Substitutions in a nanobody against a cyanobacterial EF-hand protein

Target, an EF-hand domain-containing protein from Cyanophyceae: MATEQELRSLFDKLDRDQDGKVSLNDIFLSPGLSTIILLETSTNTPQELLAQSNLDKNDSITYEELKKVVKKAGNLT

Starting nanobody, numbered sequentially along the chain: EVQLVESGGGLVQAGGSLRLFCAASGFSGTIYVDAWLRQAPGKRREWVAYIFDDGETEYADSVRDRFTISRDNAKNTVSLQMNSLKPEDTAIYFCAAVYYEYDEEEGEYEPKKHWGQGTQVTVSS

Predicted starting complex, target first:
Amino acid sequence: MATEQELRSLFDKLDRDQDGKVSLNDIFLSPGLSTIILLETSTNTPQELLAQSNLDKNDSITYEELKKVVKKAGNLT
Amino acid sequence: EVQLVESGGGLVQAGGSLRLFCAASGFSGTIYVDAWLRQAPGKRREWVAYIFDDGETEYADSVRDRFTISRDNAKNTVSLQMNSLKPEDTAIYFCAAVYYEYDEEEGEYEPKKHWGQGTQVTVSS
Repeated sequence: MATEQELRSLFDKLDRDQDGKVSLNDIFLSPGLSTIILLETSTNTPQELLAQSNLDKNDSITYEELKKVVKKAGNLT
Repeated sequence: EVQLVESGGGLVQAGGSLRLFCAASGFSGTIYVDAWLRQAPGKRREWVAYIFDDGETEYADSVRDRFTISRDNAKNTVSLQMNSLKPEDTAIYFCAAVYYEYDEEEGEYEPKKHWGQGTQVTVSS
């Protein structure tokens, strides 16, 4: 995936506390990050992705957790 | 209603060139990224090129230096110039857009993705 380095860089910019976690709401308000996520998955909205992953927009996740969510929701055709 | 319509696909010999177009209509929000993706028979859909709203571009390594994505904001179109085509470039090419719409119920903008119908590109050896 050619965008992994970009995904990591954008995630780190949102991690203001440098605690390794960012809320899903903040992720989806970021145009760069949300764009990469939606383009890399089969879902068309954050609501679809959250429902598939059984997550809430107020949950905070790590970068590795975000990667797992995107991979699981990826286009596996 | 939001629509993305691809055109310009067809049959071309290896080493040739082809230009794809994607016309966008019905968008009420700001498009932040336009993209081209492709899906070859029996393979997963893969990204080809992105163009961001500030004009920055990214390309997959397999097409870098051969393909060029561009956008005409006045006509709301995105194009993909494909040069030095190879048989492995054979695929259905899709354009996609990620845009934000204001959701009055939530009081905030929400990102959405929309796909076109696809256009076939066939590169003969």

Every structure and every effect on binding here is a computed prediction, not a measurement.

1. Problem: The starting nanobody has no reliable placement on the target, so the contacts of its CDR3 residue K113 are unknown. K113M: keep or toss, binding-wise? Solution: Toss; predicted binding worsens. The variant cannot be placed reliably either, so no contact explains the loss.

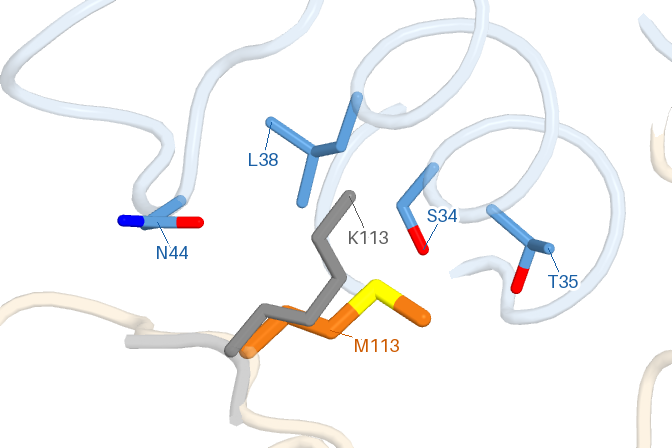
K113M near target S34, T35, L38 and N44, with the old binder laid onto the new pose, the old side chain gray, the new one orange and target residues blue. Only one of the repeated predictions is pictured each time, with dashes for its possible hydrogen bonds; only those that persist from model to model count as bonds in the text.

2. Problem: Y50H in CDR2 and K113S in CDR3 replace residues with no known contacts. Is the pair tolerated without loss of affinity? Solution: No, predicted affinity falls. The binding mode stays uncertain, and neither substitution can be singled out.

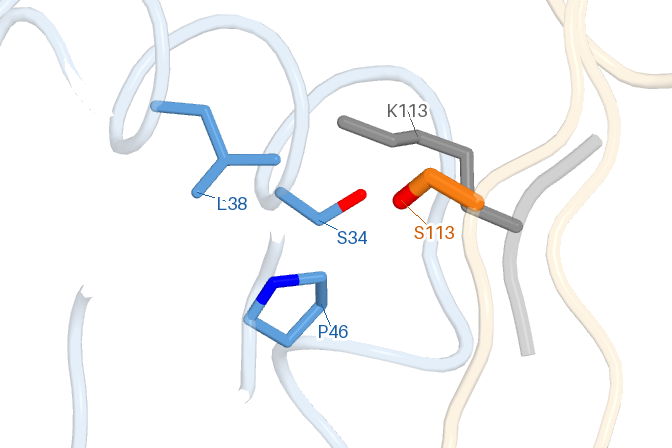
K113S near target S34, L38 and P46, with the old binder laid onto the new pose.

3. Problem: Y100E adds an acid to CDR3 and P111G loosens its backbone, again where contacts are unknown. Which way does affinity shift? Solution: Downward, in the prediction. There is still no dependable complex from which to read a cause.

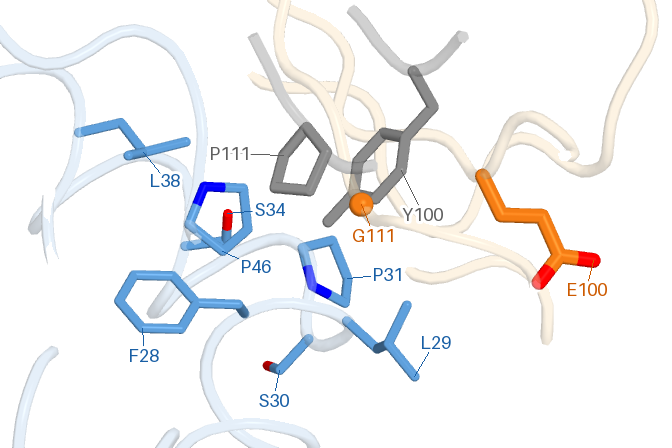
P111G and Y100E near target F28, L29, P31 and S34.

4. Problem: E106W and P111L put hydrophobic side chains at two CDR3 positions without established partners. Would the binder hold the target more firmly? Solution: Yes, it is predicted to, and this becomes the running best. A defined complex emerges, with W106 against target F28, P46, Q47, L50 and K57, and L111 against target P31 and S34. The indole may anchor the loop on a largely nonpolar patch while leucine covers a neighboring helix, though their contributions cannot be separated.

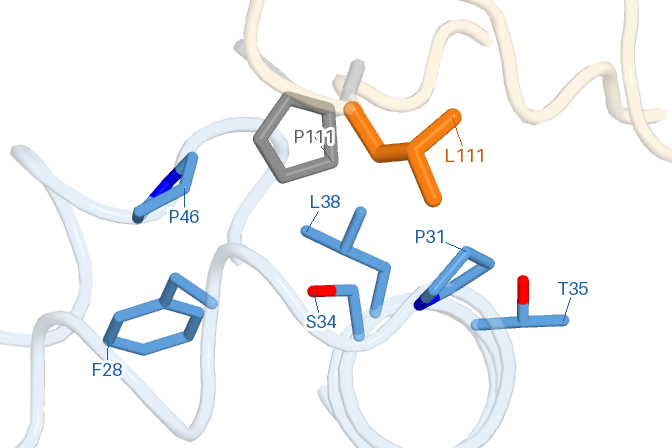
P111L near target F28, P31, S34 and L38.

5. Problem: In CDR3, E105 has no steady partner, while L111 touches target P31 and S34. How would E105Y with L111I change the interaction? Solution: It is expected to weaken it. The placement becomes uncertain. Isoleucine's branch near the backbone might fit poorly, or tyrosine might disturb the loop.

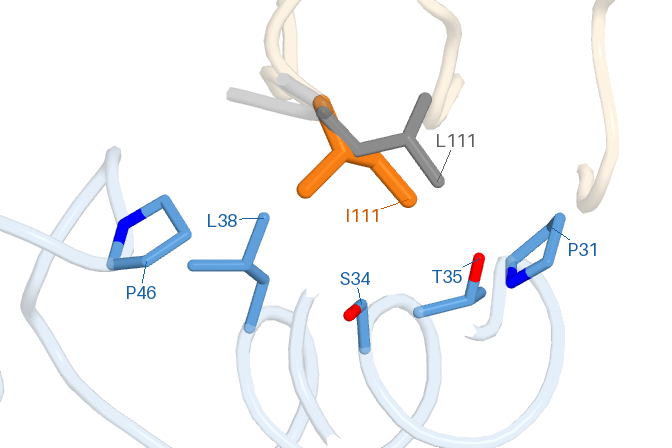
L111I near target P31, S34 and T35.

6. Problem: Binder K113 hydrogen-bonds to the backbone of target L38, T41 and T43, lies against L38, L39 and N44, and pairs backbone to backbone with N44. K113T: keep or toss? Solution: Toss; predicted binding worsens sharply. The defined complex is lost, perhaps because short, branched threonine cannot fill the space that lysine spans.

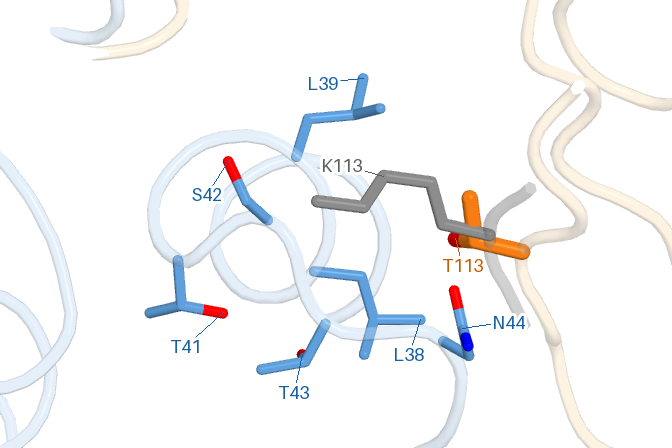
K113T near target L38, L39 and T41 to N44.

7. Problem: In CDR3, Y100 only grazes target P31, and L111 rests on target P31 and S34. Are Y100F and L111F tolerated together? Solution: Yes, with predicted affinity about unchanged, so the running best stays. F100 has no steady contact, while F111 spreads over target L29, S30, P31 and S34. There seems to be room for a ring, but the wider contact brings no evident gain.

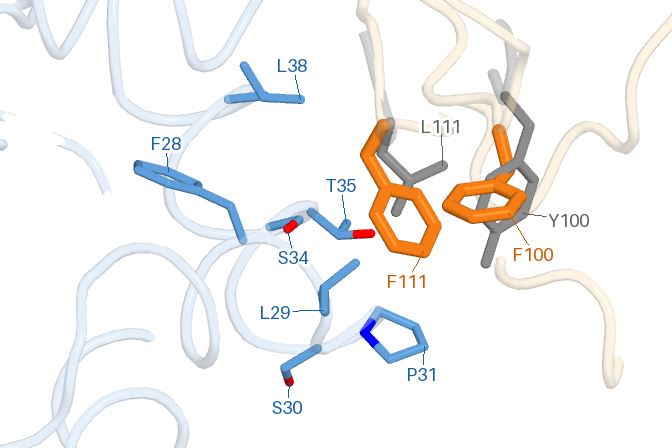
L111F and Y100F near target L29, S30, P31 and S34.

8. Problem: Y50 in CDR2 touches target L39, and E108 in CDR3 brushes target N25, L29 and K57. In which direction do Y50F and E108S shift affinity? Solution: Neither; computed affinity is about the same, and the pair is not carried forward. F50 still meets target L39, S108 has no steady partner, and framework W47 trades contact with target M1 for a hydrogen bond to T3. The tyrosine hydroxyl appears dispensable.

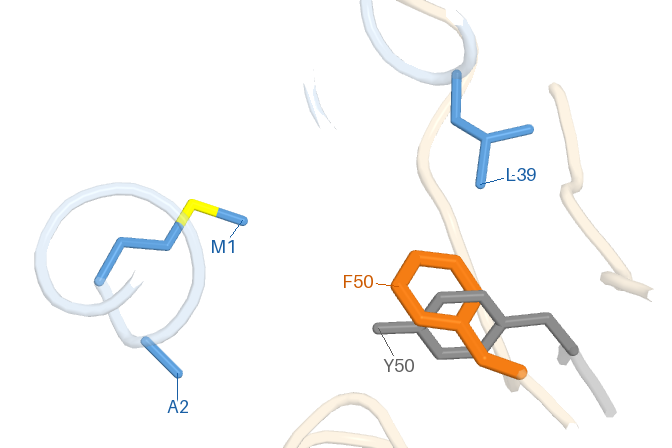
Y50F near target M1, A2 and L39.

9. Problem: V98 in CDR3 sits against target T35 and L39. With V98I, would the binder hold on more firmly? Solution: No, it is predicted to hold about as firmly, and valine stays. I98 touches target L38 and L39, while binder K113 loses its contact with that L39. The extra carbon seems only to redistribute the packing.

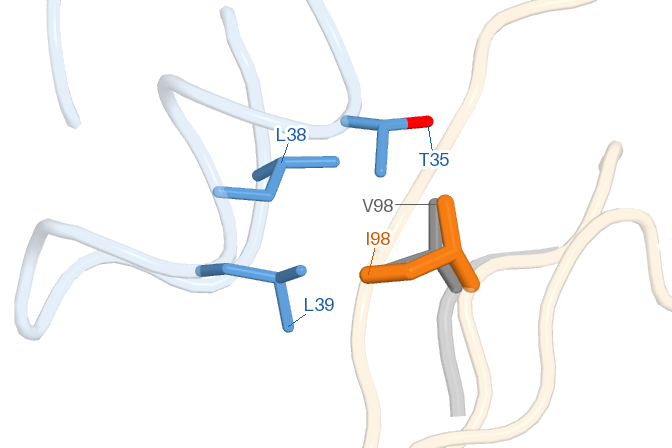
V98I near target T35, L38 and L39.

10. Problem: Binder K113 donates hydrogen bonds to the backbone of target L38, T41 and T43. How would K113R, which keeps the charge, change the interaction? Solution: It would weaken it, by prediction. The binder no longer settles reliably. Positive charge is apparently not enough, and the broad guanidinium group may fit badly at this helix end.

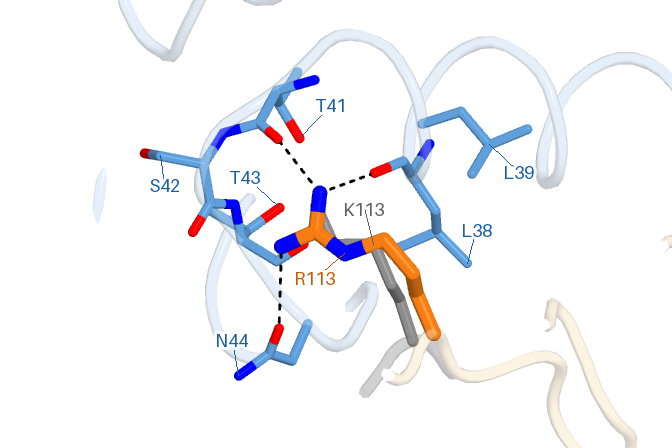
K113R near target L38, L39 and T41 to N44.

11. Problem: W106 in CDR3 covers target F28, P46, Q47, L50 and K57. W106D: keep or toss? Solution: Toss; modelled binding worsens. No trustworthy placement remains. Despite the nearby target K57, a small acid probably cannot replace a broad ring on this mostly nonpolar surface.

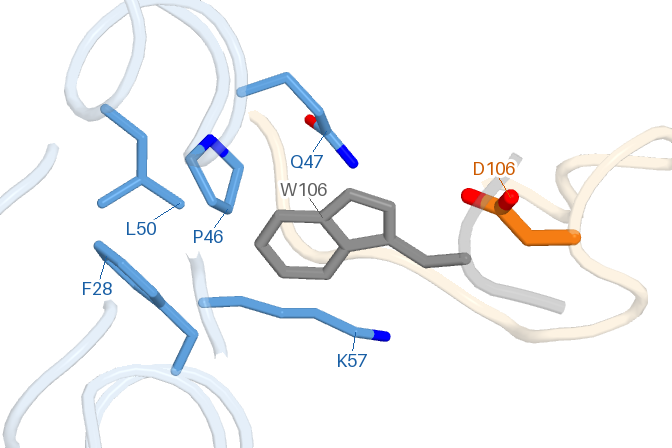
W106D laid onto the earlier pose, near target F28, P46, Q47, L50 and K57.

12. Problem: V33 in CDR1 touches target T35, and D103 in CDR3 hydrogen-bonds to target Q47. Are V33H and D103E tolerated? Solution: No, predicted affinity drops steeply. The complex becomes ill-defined. Histidine may crowd the target helix, or the longer acid may overshoot its partner.

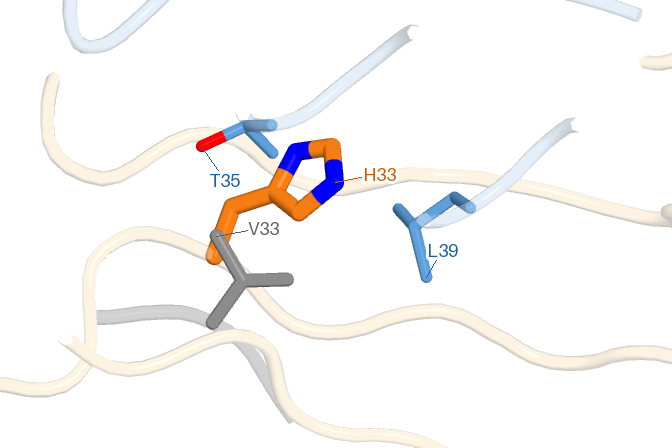
V33H near target T35 and L39.

13. Problem: Binder W106 covers the patch around target F28, and binder K113 bonds to the target backbone at L38, T41 and T43. Which way do W106F and K113M move affinity? Solution: Far downward, in the prediction. The new contacts cannot be assigned. The pair shrinks the ring and removes lysine's hydrogen-bonding tip, possibly loosening two footholds at once, but neither substitution can be blamed alone.

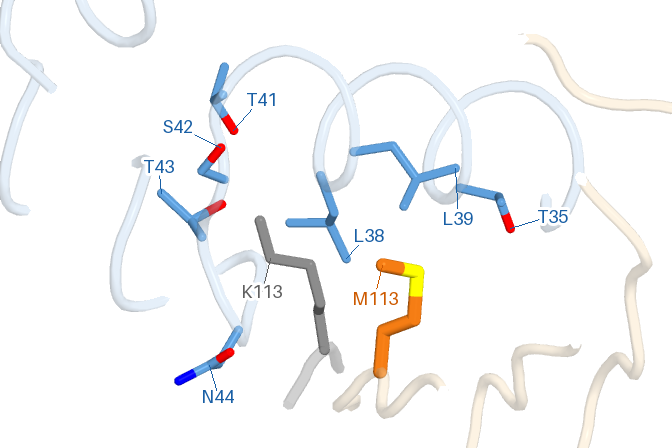
K113M near target T35, L38, L39 and T41 to N44.

14. Problem: Binder Y50 and K113 both touch target L39, and the lysine also bonds to the target backbone. Would Y50K with K113H give a firmer hold? Solution: No, a much weaker one is predicted. The placement is unreliable. A charge beside target L39 could be costly, as could a short, rigid ring at binder position 113.

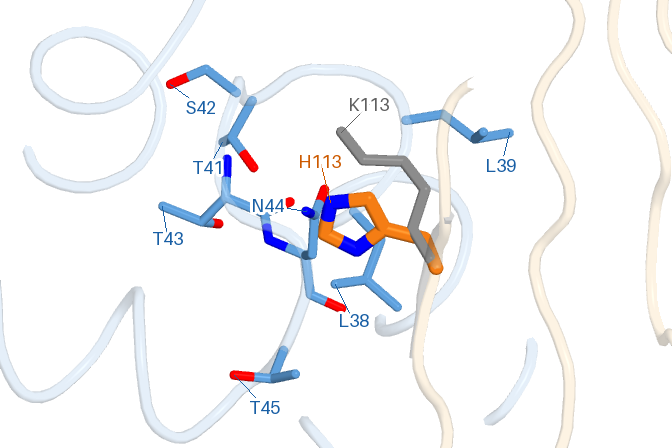
K113H laid onto the earlier pose, near target L38, L39 and T41 to T45.

15. Problem: In CDR3, Y100 skims target P31 and D103 hydrogen-bonds to target Q47. How would Y100D with D103L change the interaction? Solution: It is expected to weaken it. No clear complex results. Leucine cannot make aspartate's side-chain hydrogen bond, which may matter, although the new charge at position 100 could also contribute.

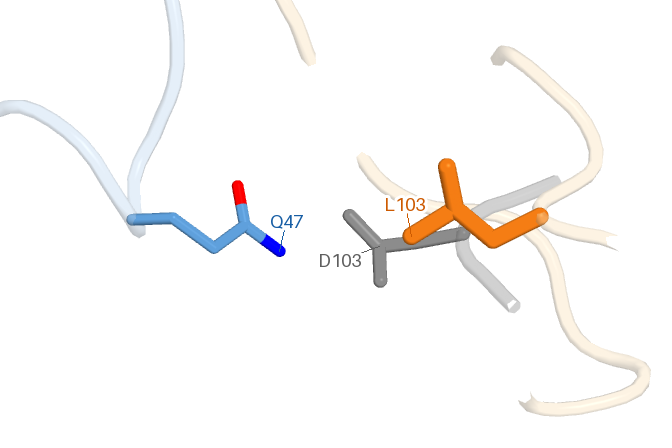
D103L laid onto the earlier pose, near target Q47.

16. Problem: E58 in CDR2 has no steady partner, and E110 in CDR3 only just reaches target P46 and Q47. E58R with E110L: keep or toss? Solution: Keep; predicted binding improves greatly, making this the running best. R58 forms a salt bridge with target E6, and L110 rests on target P46. Binder E108 now presses against target L29, while binder K113 loses contact with target L39. Removing two acids probably suits this acidic target, and both replacements match their neighbors' chemistry, though the credit cannot be divided.

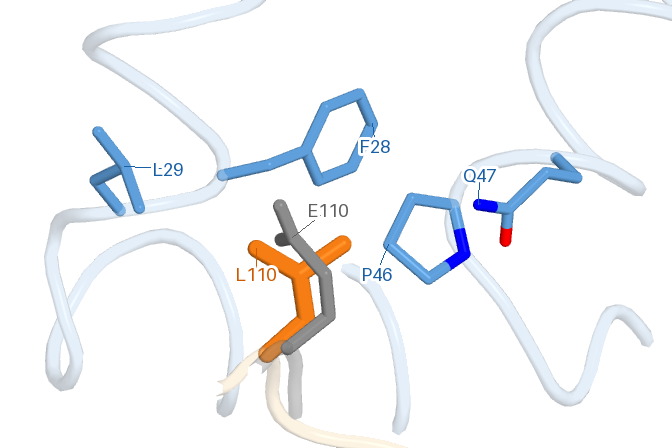
E110L near target F28, L29, P46 and Q47.

17. Problem: Binder K113 still hydrogen-bonds to the backbone of target L38, T41 and T43 and touches L38 and N44. Is K113M tolerated in this running best? Solution: Yes, and predicted affinity even improves, so it is carried forward. M113 nestles against target L38, L39 and S42, and its backbone keeps the pairing with N44 and adds another hydrogen bond to it. Framework R44, R45 and W47 gain hydrogen bonds to the target's G74 backbone, S42 and E40, respectively, while binder L110 leaves target P46. Since K113M loses alone in round 1 and alongside W106F in round 13, its benefit seems to depend on the rest of the interface being secure.

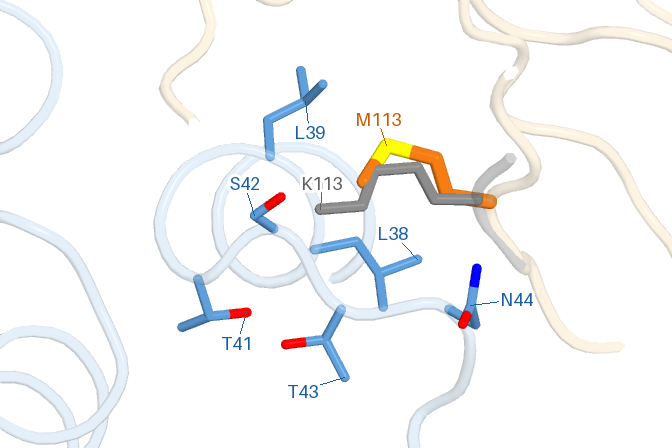
K113M near target L38, L39, S42 and N44.

The best design overall carries E58R, E106W, E110L, P111L and K113M, and is predicted to bind far better than the start, with a well-defined interface: EVQLVESGGGLVQAGGSLRLFCAASGFSGTIYVDAWLRQAPGKRREWVAYIFDDGETRYADSVRDRFTISRDNAKNTVSLQMNSLKPEDTAIYFCAAVYYEYDEEWGEYLLKMHWGQGTQVTVSS

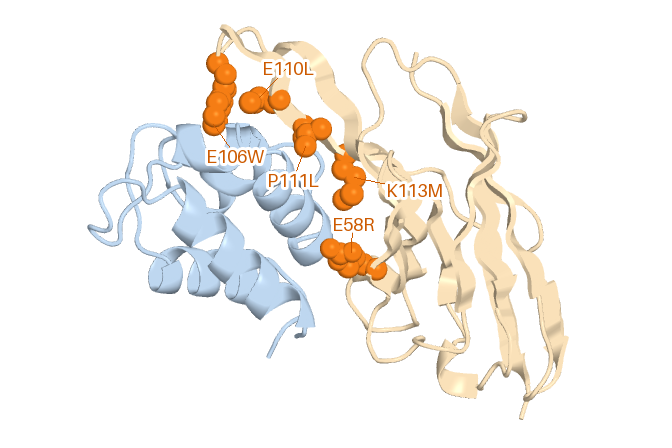
The whole final complex, with the target pale blue, the binder pale orange and side chains that differ from the start as orange spheres.

The predictions favor a binder whose CDR3 brings hydrophobic side chains to this target. That means tryptophan at 106, which ends up against target N25, F28 and K57, and leucine or perhaps phenylalanine at 111, over target P31 and S34. Position 113 suits a long, slender side chain beside target L38, with its backbone paired to target N44. Lysine serves, and methionine does better in the design carrying R58, W106, L110 and L111.

Around this core, the favored design has R58 facing target E6, introduced together with a nonpolar residue at 110. It retains binder V33 on target T35, binder D103 bonded to target Q47, and binder W47, Y50 and V98 around target L39. Framework R44, R45 and W115 add contacts with the target's loops.

The predictions argue against aspartate at 106 and threonine or arginine at 113. Histidine at 33 or 113, lysine at 50, phenylalanine at 106, isoleucine at 111 and replacements for D103 also look unfavorable, though each appears only alongside another substitution.